Side-chain changes in a minibinder against Bacillales prephenate dehydrogenase

The starting design was a 65-residue, three-helix minibinder that lay against prephenate dehydrogenase from Bacillales mainly through its third helix. All structures were modelled and all binding outcomes predicted from those models; nothing was measured.

Target sequence: MSQTVVVIGMGLIGGSIAQAIKKSNQQHKVIGVDLDERTLEHAKLLDVIDEQSTSIKEAAEVADTIVIATPVSKTVEIISNQLLDVELKDNVVITDVGSTKLTVMKAAEKLVERGVVFIGGHPMAGSHKSGVHGSRADLFENAFYVLVPSENQESEDATEHLKQLLEGSNAKFVTMDAKSHDVMAGSVSHLPHIVASALVHQLKGLEEEHPMITNLAAGGFKDITRIASANPIMWRDILLHNKDVLQTMMEEWRDDMERVTELIKAADANGLHAFFADAKRHRDGLPVKKAGAIPTLNDLYVDVPDHPGVISDVTGYLAECEISITNIRIIEAREDIMGVLRLSFRSVEERSRAEACLQSHKFTTYVGE

Starting binder sequence: SMEEKWDELEQIAIDAIEKVRKKGDNPAKLRELEDLLKKLREARKEGRKIAFNPIAHRVLYLLDN

Predicted structure:
Amino acid sequence: MSQTVVVIGMGLIGGSIAQAIKKSNQQHKVIGVDLDERTLEHAKLLDVIDEQSTSIKEAAEVADTIVIATPVSKTVEIISNQLLDVELKDNVVITDVGSTKLTVMKAAEKLVERGVVFIGGHPMAGSHKSGVHGSRADLFENAFYVLVPSENQESEDATEHLKQLLEGSNAKFVTMDAKSHDVMAGSVSHLPHIVASALVHQLKGLEEEHPMITNLAAGGFKDITRIASANPIMWRDILLHNKDVLQTMMEEWRDDMERVTELIKAADANGLHAFFADAKRHRDGLPVKKAGAIPTLNDLYVDVPDHPGVISDVTGYLAECEISITNIRIIEAREDIMGVLRLSFRSVEERSRAEACLQSHKFTTYVGE
Amino acid sequence: SMEEKWDELEQIAIDAIEKVRKKGDNPAKLRELEDLLKKLREARKEGRKIAFNPIAHRVLYLLDN
Repeated sequence: MSQTVVVIGMGLIGGSIAQAIKKSNQQHKVIGVDLDERTLEHAKLLDVIDEQSTSIKEAAEVADTIVIATPVSKTVEIISNQLLDVELKDNVVITDVGSTKLTVMKAAEKLVERGVVFIGGHPMAGSHKSGVHGSRADLFENAFYVLVPSENQESEDATEHLKQLLEGSNAKFVTMDAKSHDVMAGSVSHLPHIVASALVHQLKGLEEEHPMITNLAAGGFKDITRIASANPIMWRDILLHNKDVLQTMMEEWRDDMERVTELIKAADANGLHAFFADAKRHRDGLPVKKAGAIPTLNDLYVDVPDHPGVISDVTGYLAECEISITNIRIIEAREDIMGVLRLSFRSVEERSRAEACLQSHKFTTYVGE
Repeated sequence: SMEEKWDELEQIAIDAIEKVRKKGDNPAKLRELEDLLKKLREARKEGRKIAFNPIAHRVLYLLDN
């Protein structure tokens, strides 16, 4: 059955969800809500949404499903303040996309007490892109999409319906409780960001006495600290919304560092060896090809004539240039005789090489972002 | 209609080019926008609707950045 779906926040994530919903069923009607009218105009221009609205209340009244795709602090405000006064449809399902769940699920308690179905959500797609222009139906392909049903309601049927609504995403849906989510996200995402930034701060503190230190920063340091270049406002808010989990986790981290410090002070060679060997053994045992890994978006779009063998020609030219692709997809042309291929690569450098290679064979290319 | 969408995208690209040219501090961005406008006009002339979204996504990205 077709639905009216309201997506609040027409950024990268919200736009990608809107496109995934339409891919699941073209008869779904998607209403985009954003404070920025230009964002809504662009979303409509790109066929990401069917209708636009600047009023959360008016849009929410007609929704069968509401997806809140705003930053976590704004998500909490919308849930706690703006949706409580709205006359929602009897069977409305509300979900979000926030990166923390405990504070979101807490904010939803009053809606749940009134019988509204709320299912927390978190698509775990990694991207530094922003805006609806970066959105794609397949942004979440092979990524984990966490769903968190409310503890105080039975929502198994609504959770399955939400998965079906989002099946065009090709995400790997996993269900868990909010605390488990925030502990796991704290461990594999939040704490690593704190540590990466702390390493950069430590380097900065040494620069005056050791001016060559930045020149000596090799690829290993740059790899570990790459995520320290992430958006500082976003990470401030994530930490504030996961503060109790992170406080405990930081205390445990401090204890771990103190233990290593004591091994160094004691010159305990066996203890130091065991510390690194145990970490190496566990790290080497992590899955190499696991479902739900966050995809990288190094894409190149190629205009191709609609004739037999064109895909073979494109892949053949790339092979001659010794360039490997990680994915190839045909974008269906609706009224044209020409097609578009989407090619994915392991790195920006290989994408650039591929662009040069294909342009030398007279293909028209576009860089996706 | 599709013609209205092409009209809108072309105008967005033209306005972006004028804005970047007046500011004068990013010749690489200006060159890319001018190339996109050329590709947009060629795709429009040839009726290649499938090229609309990739071009639009890139134009809108450069407009914001």

Binder Lys39, Arg48, Ile50, Pro54 and Ile55 faced a largely β-strand surface that included target Tyr301, Asp303, Val340 and Tyr366. Binder Glu8, Phe52, His57 and Leu60 met a helical patch formed by target His42, Leu45, Leu46 and His133. Each variant was compared with the parent sequence, the best design up to that point. All changes were made in the binder.

(1) Lys39→Ser, Gly47→Phe and Phe52→Lys gave what was probably a worse binder, by prediction. Lys39 had hydrogen-bonded to the backbone of target Thr365 and lain against Tyr366, while Phe52 had covered target Leu45. The variant could not be placed reliably. A shorter side chain at 39 or a charge beside the target leucine could have contributed, as could bulk in place of the loop glycine.

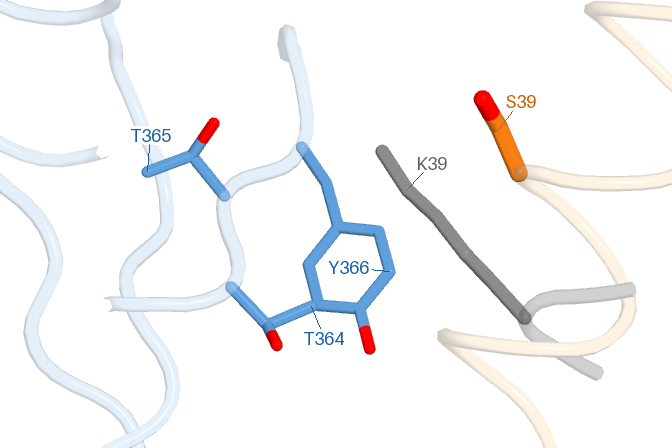
Lys39→Ser, overlaid on the parent pose near target Thr365 and Tyr366, with the old side chain gray, the new one orange and target residues blue. These views use one predicted model apiece and draw its polar contacts as dashes; the discussion ignores those that don't recur across predictions.

(2) The binder was altered by Pro54→Phe, His57→Phe and Asn65→Asp, and its predicted grip loosened. Pro54 had touched target Tyr301, and His57 had donated or accepted a hydrogen bond at the backbone of target His133, which a phenyl ring cannot do. Asn65 had only grazed the target. No dependable pose emerged, and the three effects could not be separated.

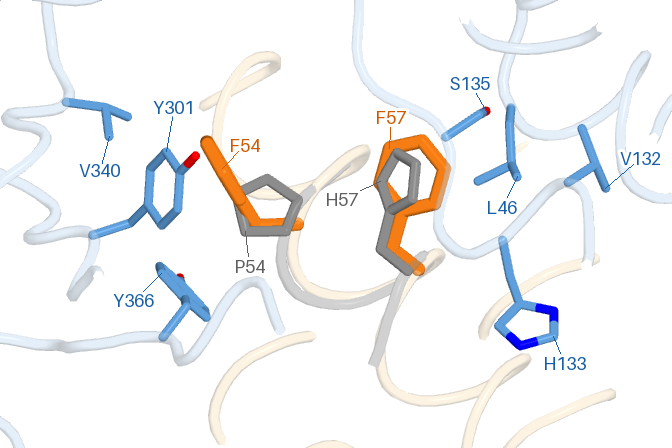
Pro54→Phe and His57→Phe with target Leu46, His133, Tyr301 and Tyr366.

(3) Asp64→Asn left the binder about as potent as the parent sequence in the prediction. A hydrogen bond to target His133 gave way to simple contact with that residue, suggesting that neither the bond nor the negative charge mattered much here.

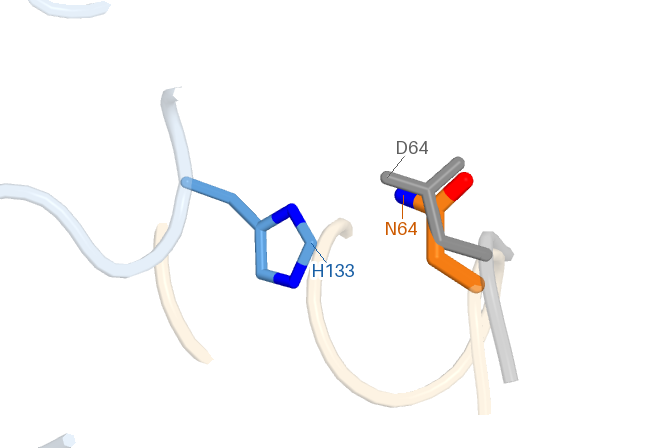
Asp64→Asn beside target His133.

(4) In the Gly47→Asp variant, predicted binding was preserved. The loop glycine had only brushed target Asp336, and the new aspartate made no lasting contact. The glycine was not carried out of the parent sequence, since there was no gain.

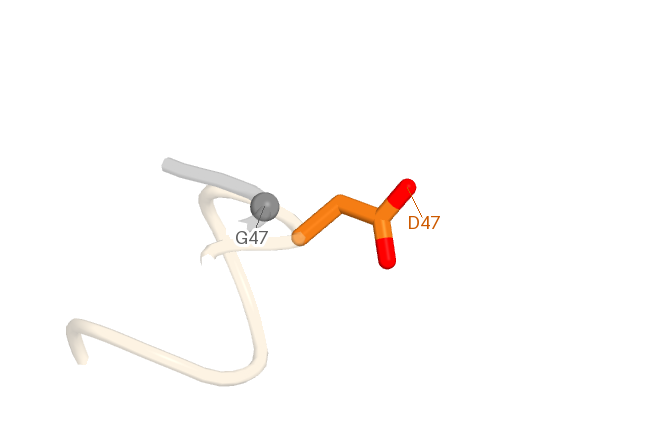
Gly47→Asp, with no target residue close enough to be drawn.

(5) Arg48→Lys, Ile55→Asp and Leu60→Tyr were together a predicted loss for binding. Arg48 had formed a salt bridge with target Asp303, Ile55 had rested on target Tyr366, and Leu60 had sat among target His42, Leu46 and His133. The pose became uncertain. Putting polar groups at two nonpolar contacts may have been costly, but no change was isolated.

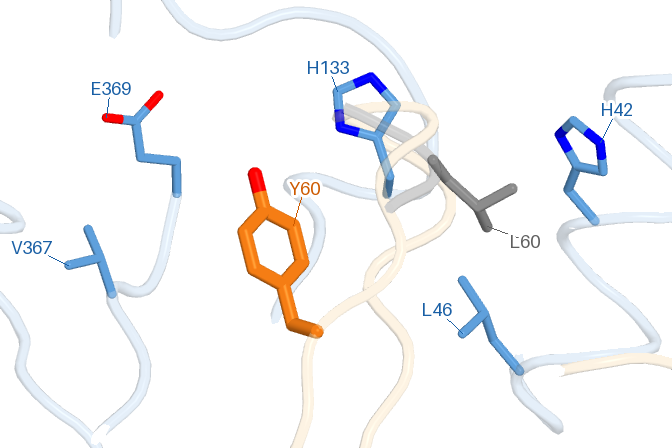
Leu60→Tyr, overlaid on the parent pose near target His42, Leu46 and His133.

(6) Lys49→Leu appeared in the model to have little effect on binding. The salt bridge to target Glu335 and a backbone hydrogen bond to target Asp336 disappeared, and leucine found no steady partner. These contacts seemed dispensable, as solvent-exposed charge pairs often are.

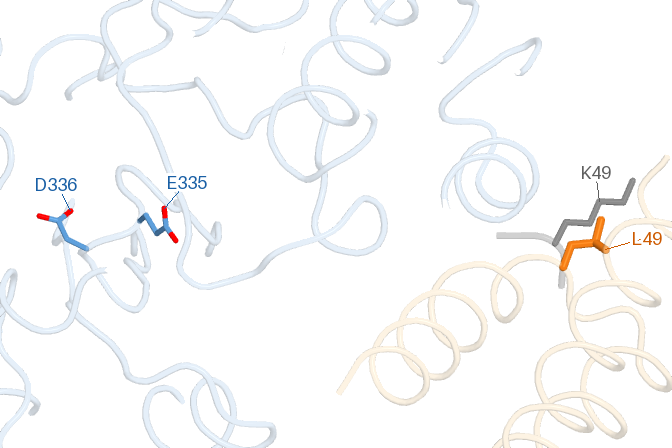
Lys49→Leu near target Glu335 and Asp336.

(7) Arg48→Glu, Ile50→Gln and Leu60→Phe were probably neutral as a set, by prediction. Position 48 lost its salt bridge to target Asp303, and position 50 left target Ile331, Ala333 and Val340. Phe60 kept the leucine's partners and added target Leu45. The binder shifted, bringing its Glu8 and Lys19 near the like charges of target Glu41 and Arg38. The contacts did not explain why so many losses were tolerated.

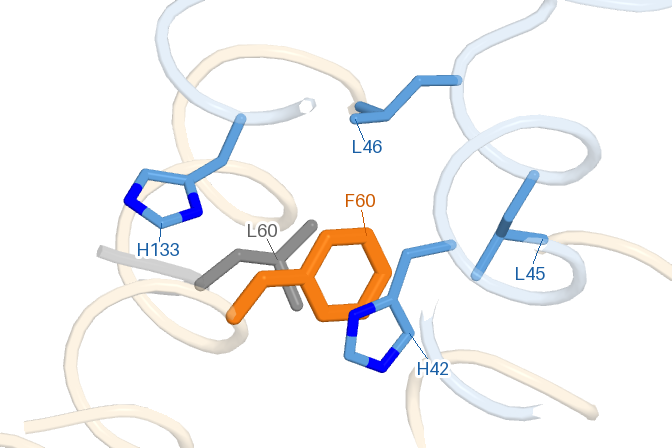
Leu60→Phe among target His42, Leu45, Leu46 and His133.

(8) With Ile55→Tyr, the modelled grip stayed about as it was. Isoleucine had lain against target Tyr366, whereas the larger tyrosine held no steady contact and the binder moved. The added ring brought no evident benefit.

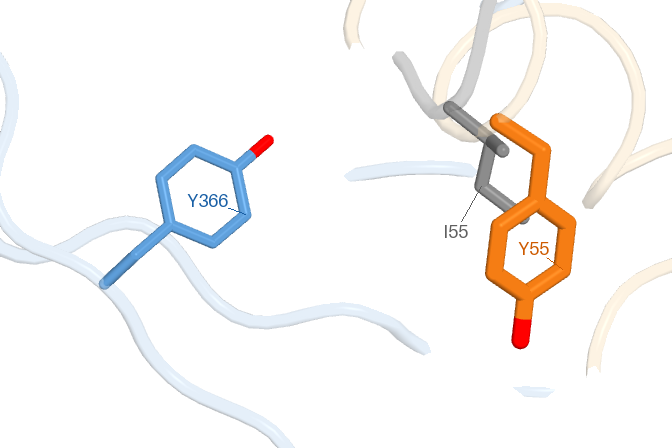
Ile55→Tyr near target Tyr366.

(9) Ile12→Met, Lys49→Arg and Asp64→Glu were predicted to make the binder less potent. Ile12 had scarcely reached target Leu45, while Lys49 and Asp64 had engaged target Glu335 and His133. Although all three changes were conservative, the variant had no trustworthy pose. The old contacts did not account for this, since positions 49 and 64 had each tolerated another change.

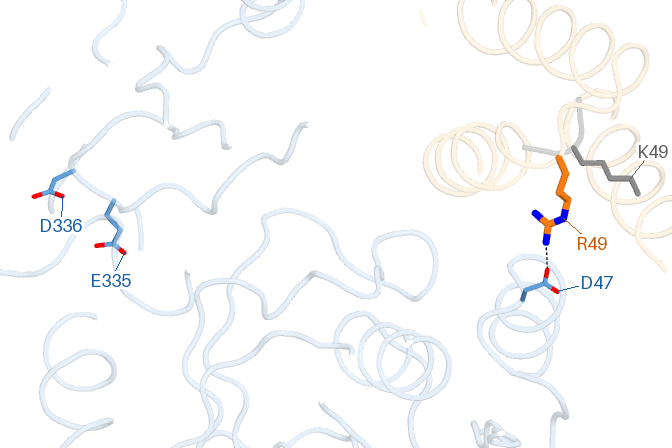
Lys49→Arg with target Asp47, Glu335 and Asp336.

(10) In the Pro54→Ile variant, predicted binding was greatly enhanced. Proline had touched only target Tyr301, whereas isoleucine contacted both Tyr301 and Tyr366. Its branched, nonpolar side chain probably fitted these rings better, and it also restored a backbone NH to the helix. Binder Asn53 and Lys5 gained hydrogen bonds to the backbones of target Leu46 and Lys44. The gain came even though binder His57 and Leu60 stopped leaning on target His133 and binder Arg58 approached the like charge of target Arg351. This variant became the parent sequence.

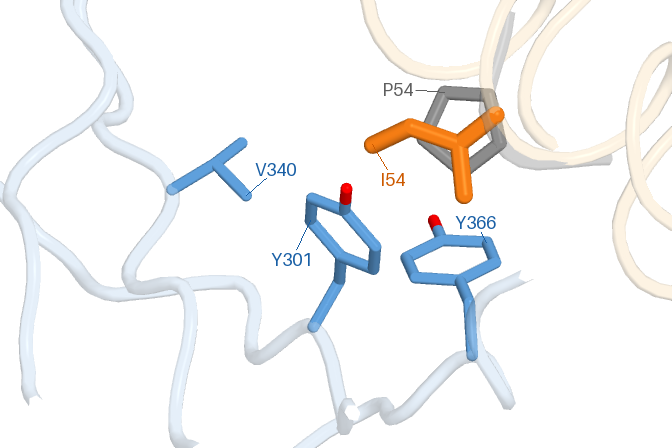
Pro54→Ile with target Tyr301, Val340 and Tyr366.

(11) Leu60→Phe alone was a large predicted loss for binding. Leucine had contacted target His42 and Leu46, and the ring added Leu45 and His133. Binder His57 and Asp64 also regained contacts with target His133, but binder Asn53 lost its hydrogen bond to the backbone of target Leu46. The larger side chain may have disturbed the seating of the helix in this background, although the added contacts gave little warning of so large a drop.

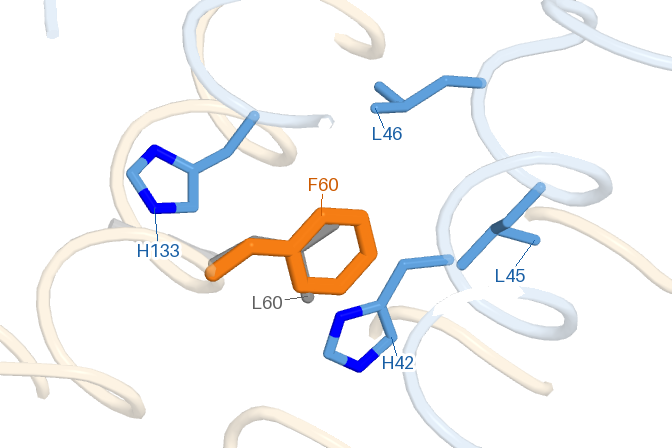
Leu60→Phe with target His42, Leu45, Leu46 and His133.

(12) Glu8→Ser, Arg48→Tyr and Phe52→Ser appeared in the model to be a severe loss. In the parent sequence, Glu8 and Phe52 both covered target Leu45, and Arg48 paired with target Asp303 and Asp336 while hydrogen-bonding to Tyr366. The variant could not be positioned with confidence. Two small serines would be expected to uncover the leucine, and tyrosine cannot form salt bridges, so both sides of the interface may have suffered.

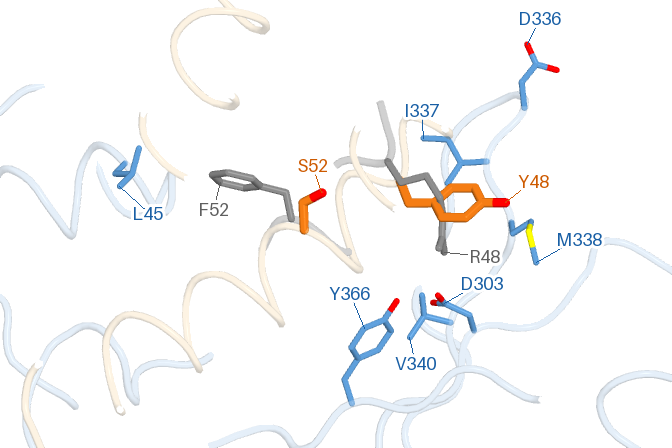
Arg48→Tyr and Phe52→Ser with target Leu45, Asp303, Asp336 and Tyr366.

(13) Glu8→Arg, Ala51→Gln and His57→Arg were probably neutral together, by prediction. Arg8 stayed on target Leu45 and added a salt bridge to Glu41. Gln51 kept the contact with target Tyr366 and hydrogen-bonded to Asp303. Arg57 retained the backbone bond to target His133 and added bonds to Gln19 and the Ser135 backbone. However, binder Arg48 lost its bond to target Tyr366, and binder Ile50 left target Ala333, which may have offset the gains. None of the changes was kept at this step.

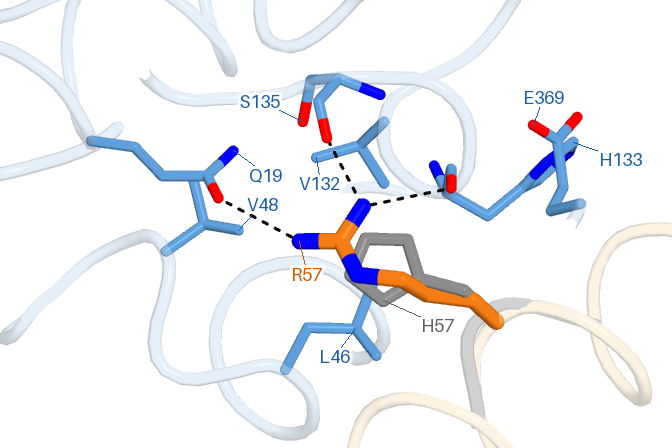
His57→Arg with target Gln19, Leu46, His133 and Ser135.

(14) The binder was altered by Ile50→Arg, Phe52→Tyr and Tyr61→Trp, and its predicted grip loosened sharply. Arg50 placed a charge against nonpolar target Ile331, Ala333 and Val340. Tyr52 traded nonpolar contact with target Leu45 for a hydrogen bond to its backbone, and Trp61 kept target His133 but lost Glu369. Binder Lys5 and Arg48 also lost hydrogen bonds to target Lys44 and Tyr366. Polar groups on nonpolar patches were a plausible cause, though no single change could be blamed.

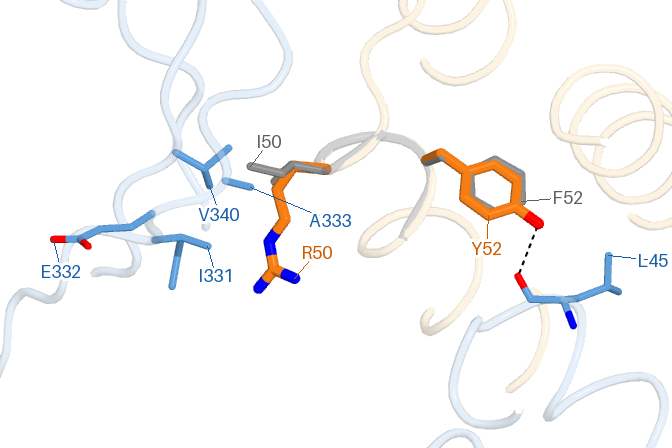
Ile50→Arg and Phe52→Tyr with target Leu45, Ile331, Ala333 and Val340.

(15) Glu8→Arg, His57→Arg and Leu60→Phe were predicted to make the binder more potent. Arg8 paired with target Glu41, and Arg57 hydrogen-bonded to target Gln19 and the backbones of His133 and Ser135. Phe60 touched target His42, Leu45, Leu46 and His133 as in variant 11, but this time binder Asn53 kept its bond to target Leu46. Binder Asp64 also bonded to target His133. Phe60 had been harmful alone and the arginines neutral alongside Gln51, so the benefit seemed to depend on the combination. This variant became the parent sequence.

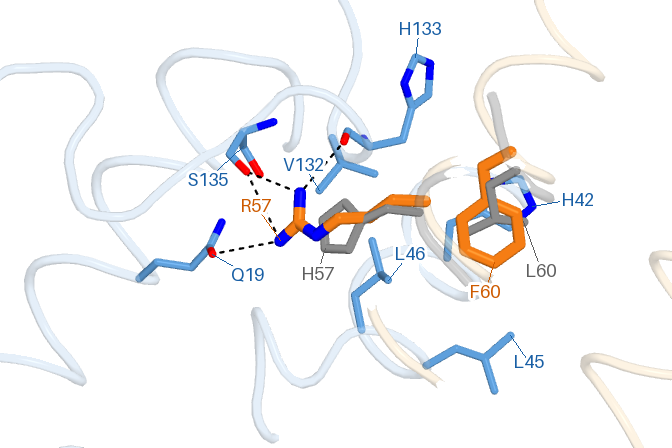
His57→Arg and Leu60→Phe with target Gln19, His42, Leu45, Leu46, His133 and Ser135.

(16) In the variant with Asn53→Tyr, Ile55→Asp and Arg57→Leu, predicted binding was greatly diminished. Tyr53 exchanged the backbone bond to target Leu46 for contact with that residue and a bond to target Asp47. Asp55 left target Tyr366, and Leu57 touched target Leu46 and His133 without the arginine's hydrogen bonds. The binder shifted, pulling its Lys39 off target Thr365 and Tyr366 and its Ile50 off target Ala333. Several anchors thus gave way together.

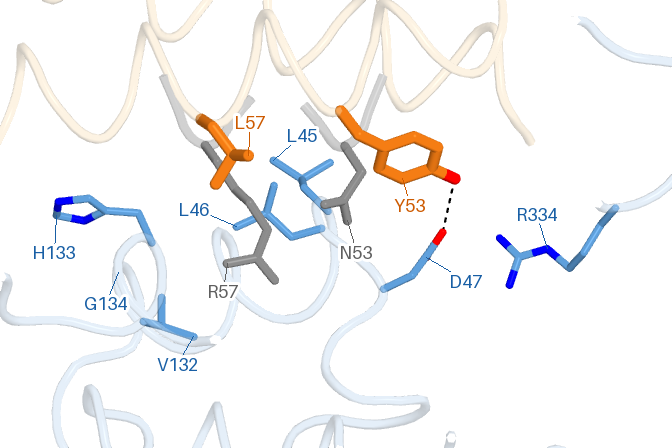
Asn53→Tyr and Arg57→Leu with target Leu46, Asp47 and His133.

(17) Arg57→Phe was a large predicted loss for binding. The ring lay against target Leu46 and His133 but could not replace the hydrogen bonds to Gln19 and the His133 and Ser135 backbones. Binder Asn53 again lost its bond to target Leu46. This single change suggested that position 57 needed hydrogen-bonding ability as well as bulk, consistent with variants 2 and 16.

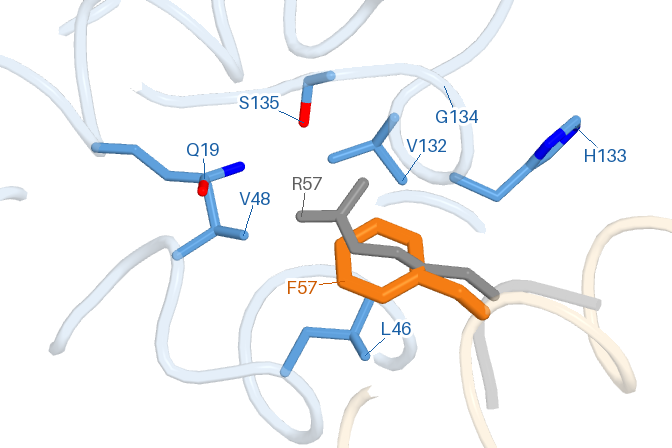
Arg57→Phe with target Gln19, Leu46, His133 and Ser135.

The best design was variant 15, which carried Glu8→Arg, Pro54→Ile, His57→Arg and Leu60→Phe. It had a confidently modelled interface and was predicted to bind far better than the starting design.

Final binder sequence: SMEEKWDRLEQIAIDAIEKVRKKGDNPAKLRELEDLLKKLREARKEGRKIAFNIIARRVFYLLDN

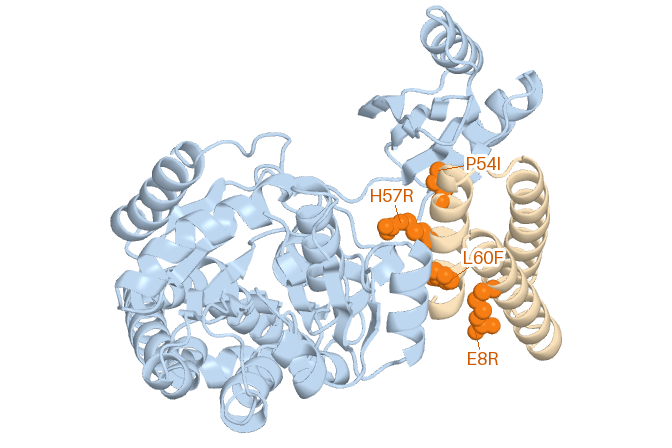
The final complex, with the target pale blue, the binder pale orange and the side chains that differ from the start shown as orange spheres.

The predictions favored two features most clearly: a branched, nonpolar isoleucine at binder position 54, against target Tyr301 and Tyr366, and a hydrogen-bonding side chain at 57, with arginine reaching target Gln19 and the backbones of His133 and Ser135. Phenylalanine at 60, over target His42, Leu45, Leu46 and His133, was favored only together with Arg57 and Arg8, the latter opposite target Glu41.

The best models also kept the bond from binder Asn53 to the target Leu46 backbone, nonpolar Phe52 and Ile50 on target Leu45 and Ala333, and Arg48 beside target Asp303 and Asp336, although these positions were tested only in combination. Binder positions 47, 49, 55 and 64 each tolerated a single change in the starting design. The predictions disfavored a purely nonpolar residue at 57, phenylalanine at 60 on its own and, less certainly, polar residues at 52 or aspartate at 55. Additional contacts alone did not reliably improve predicted binding.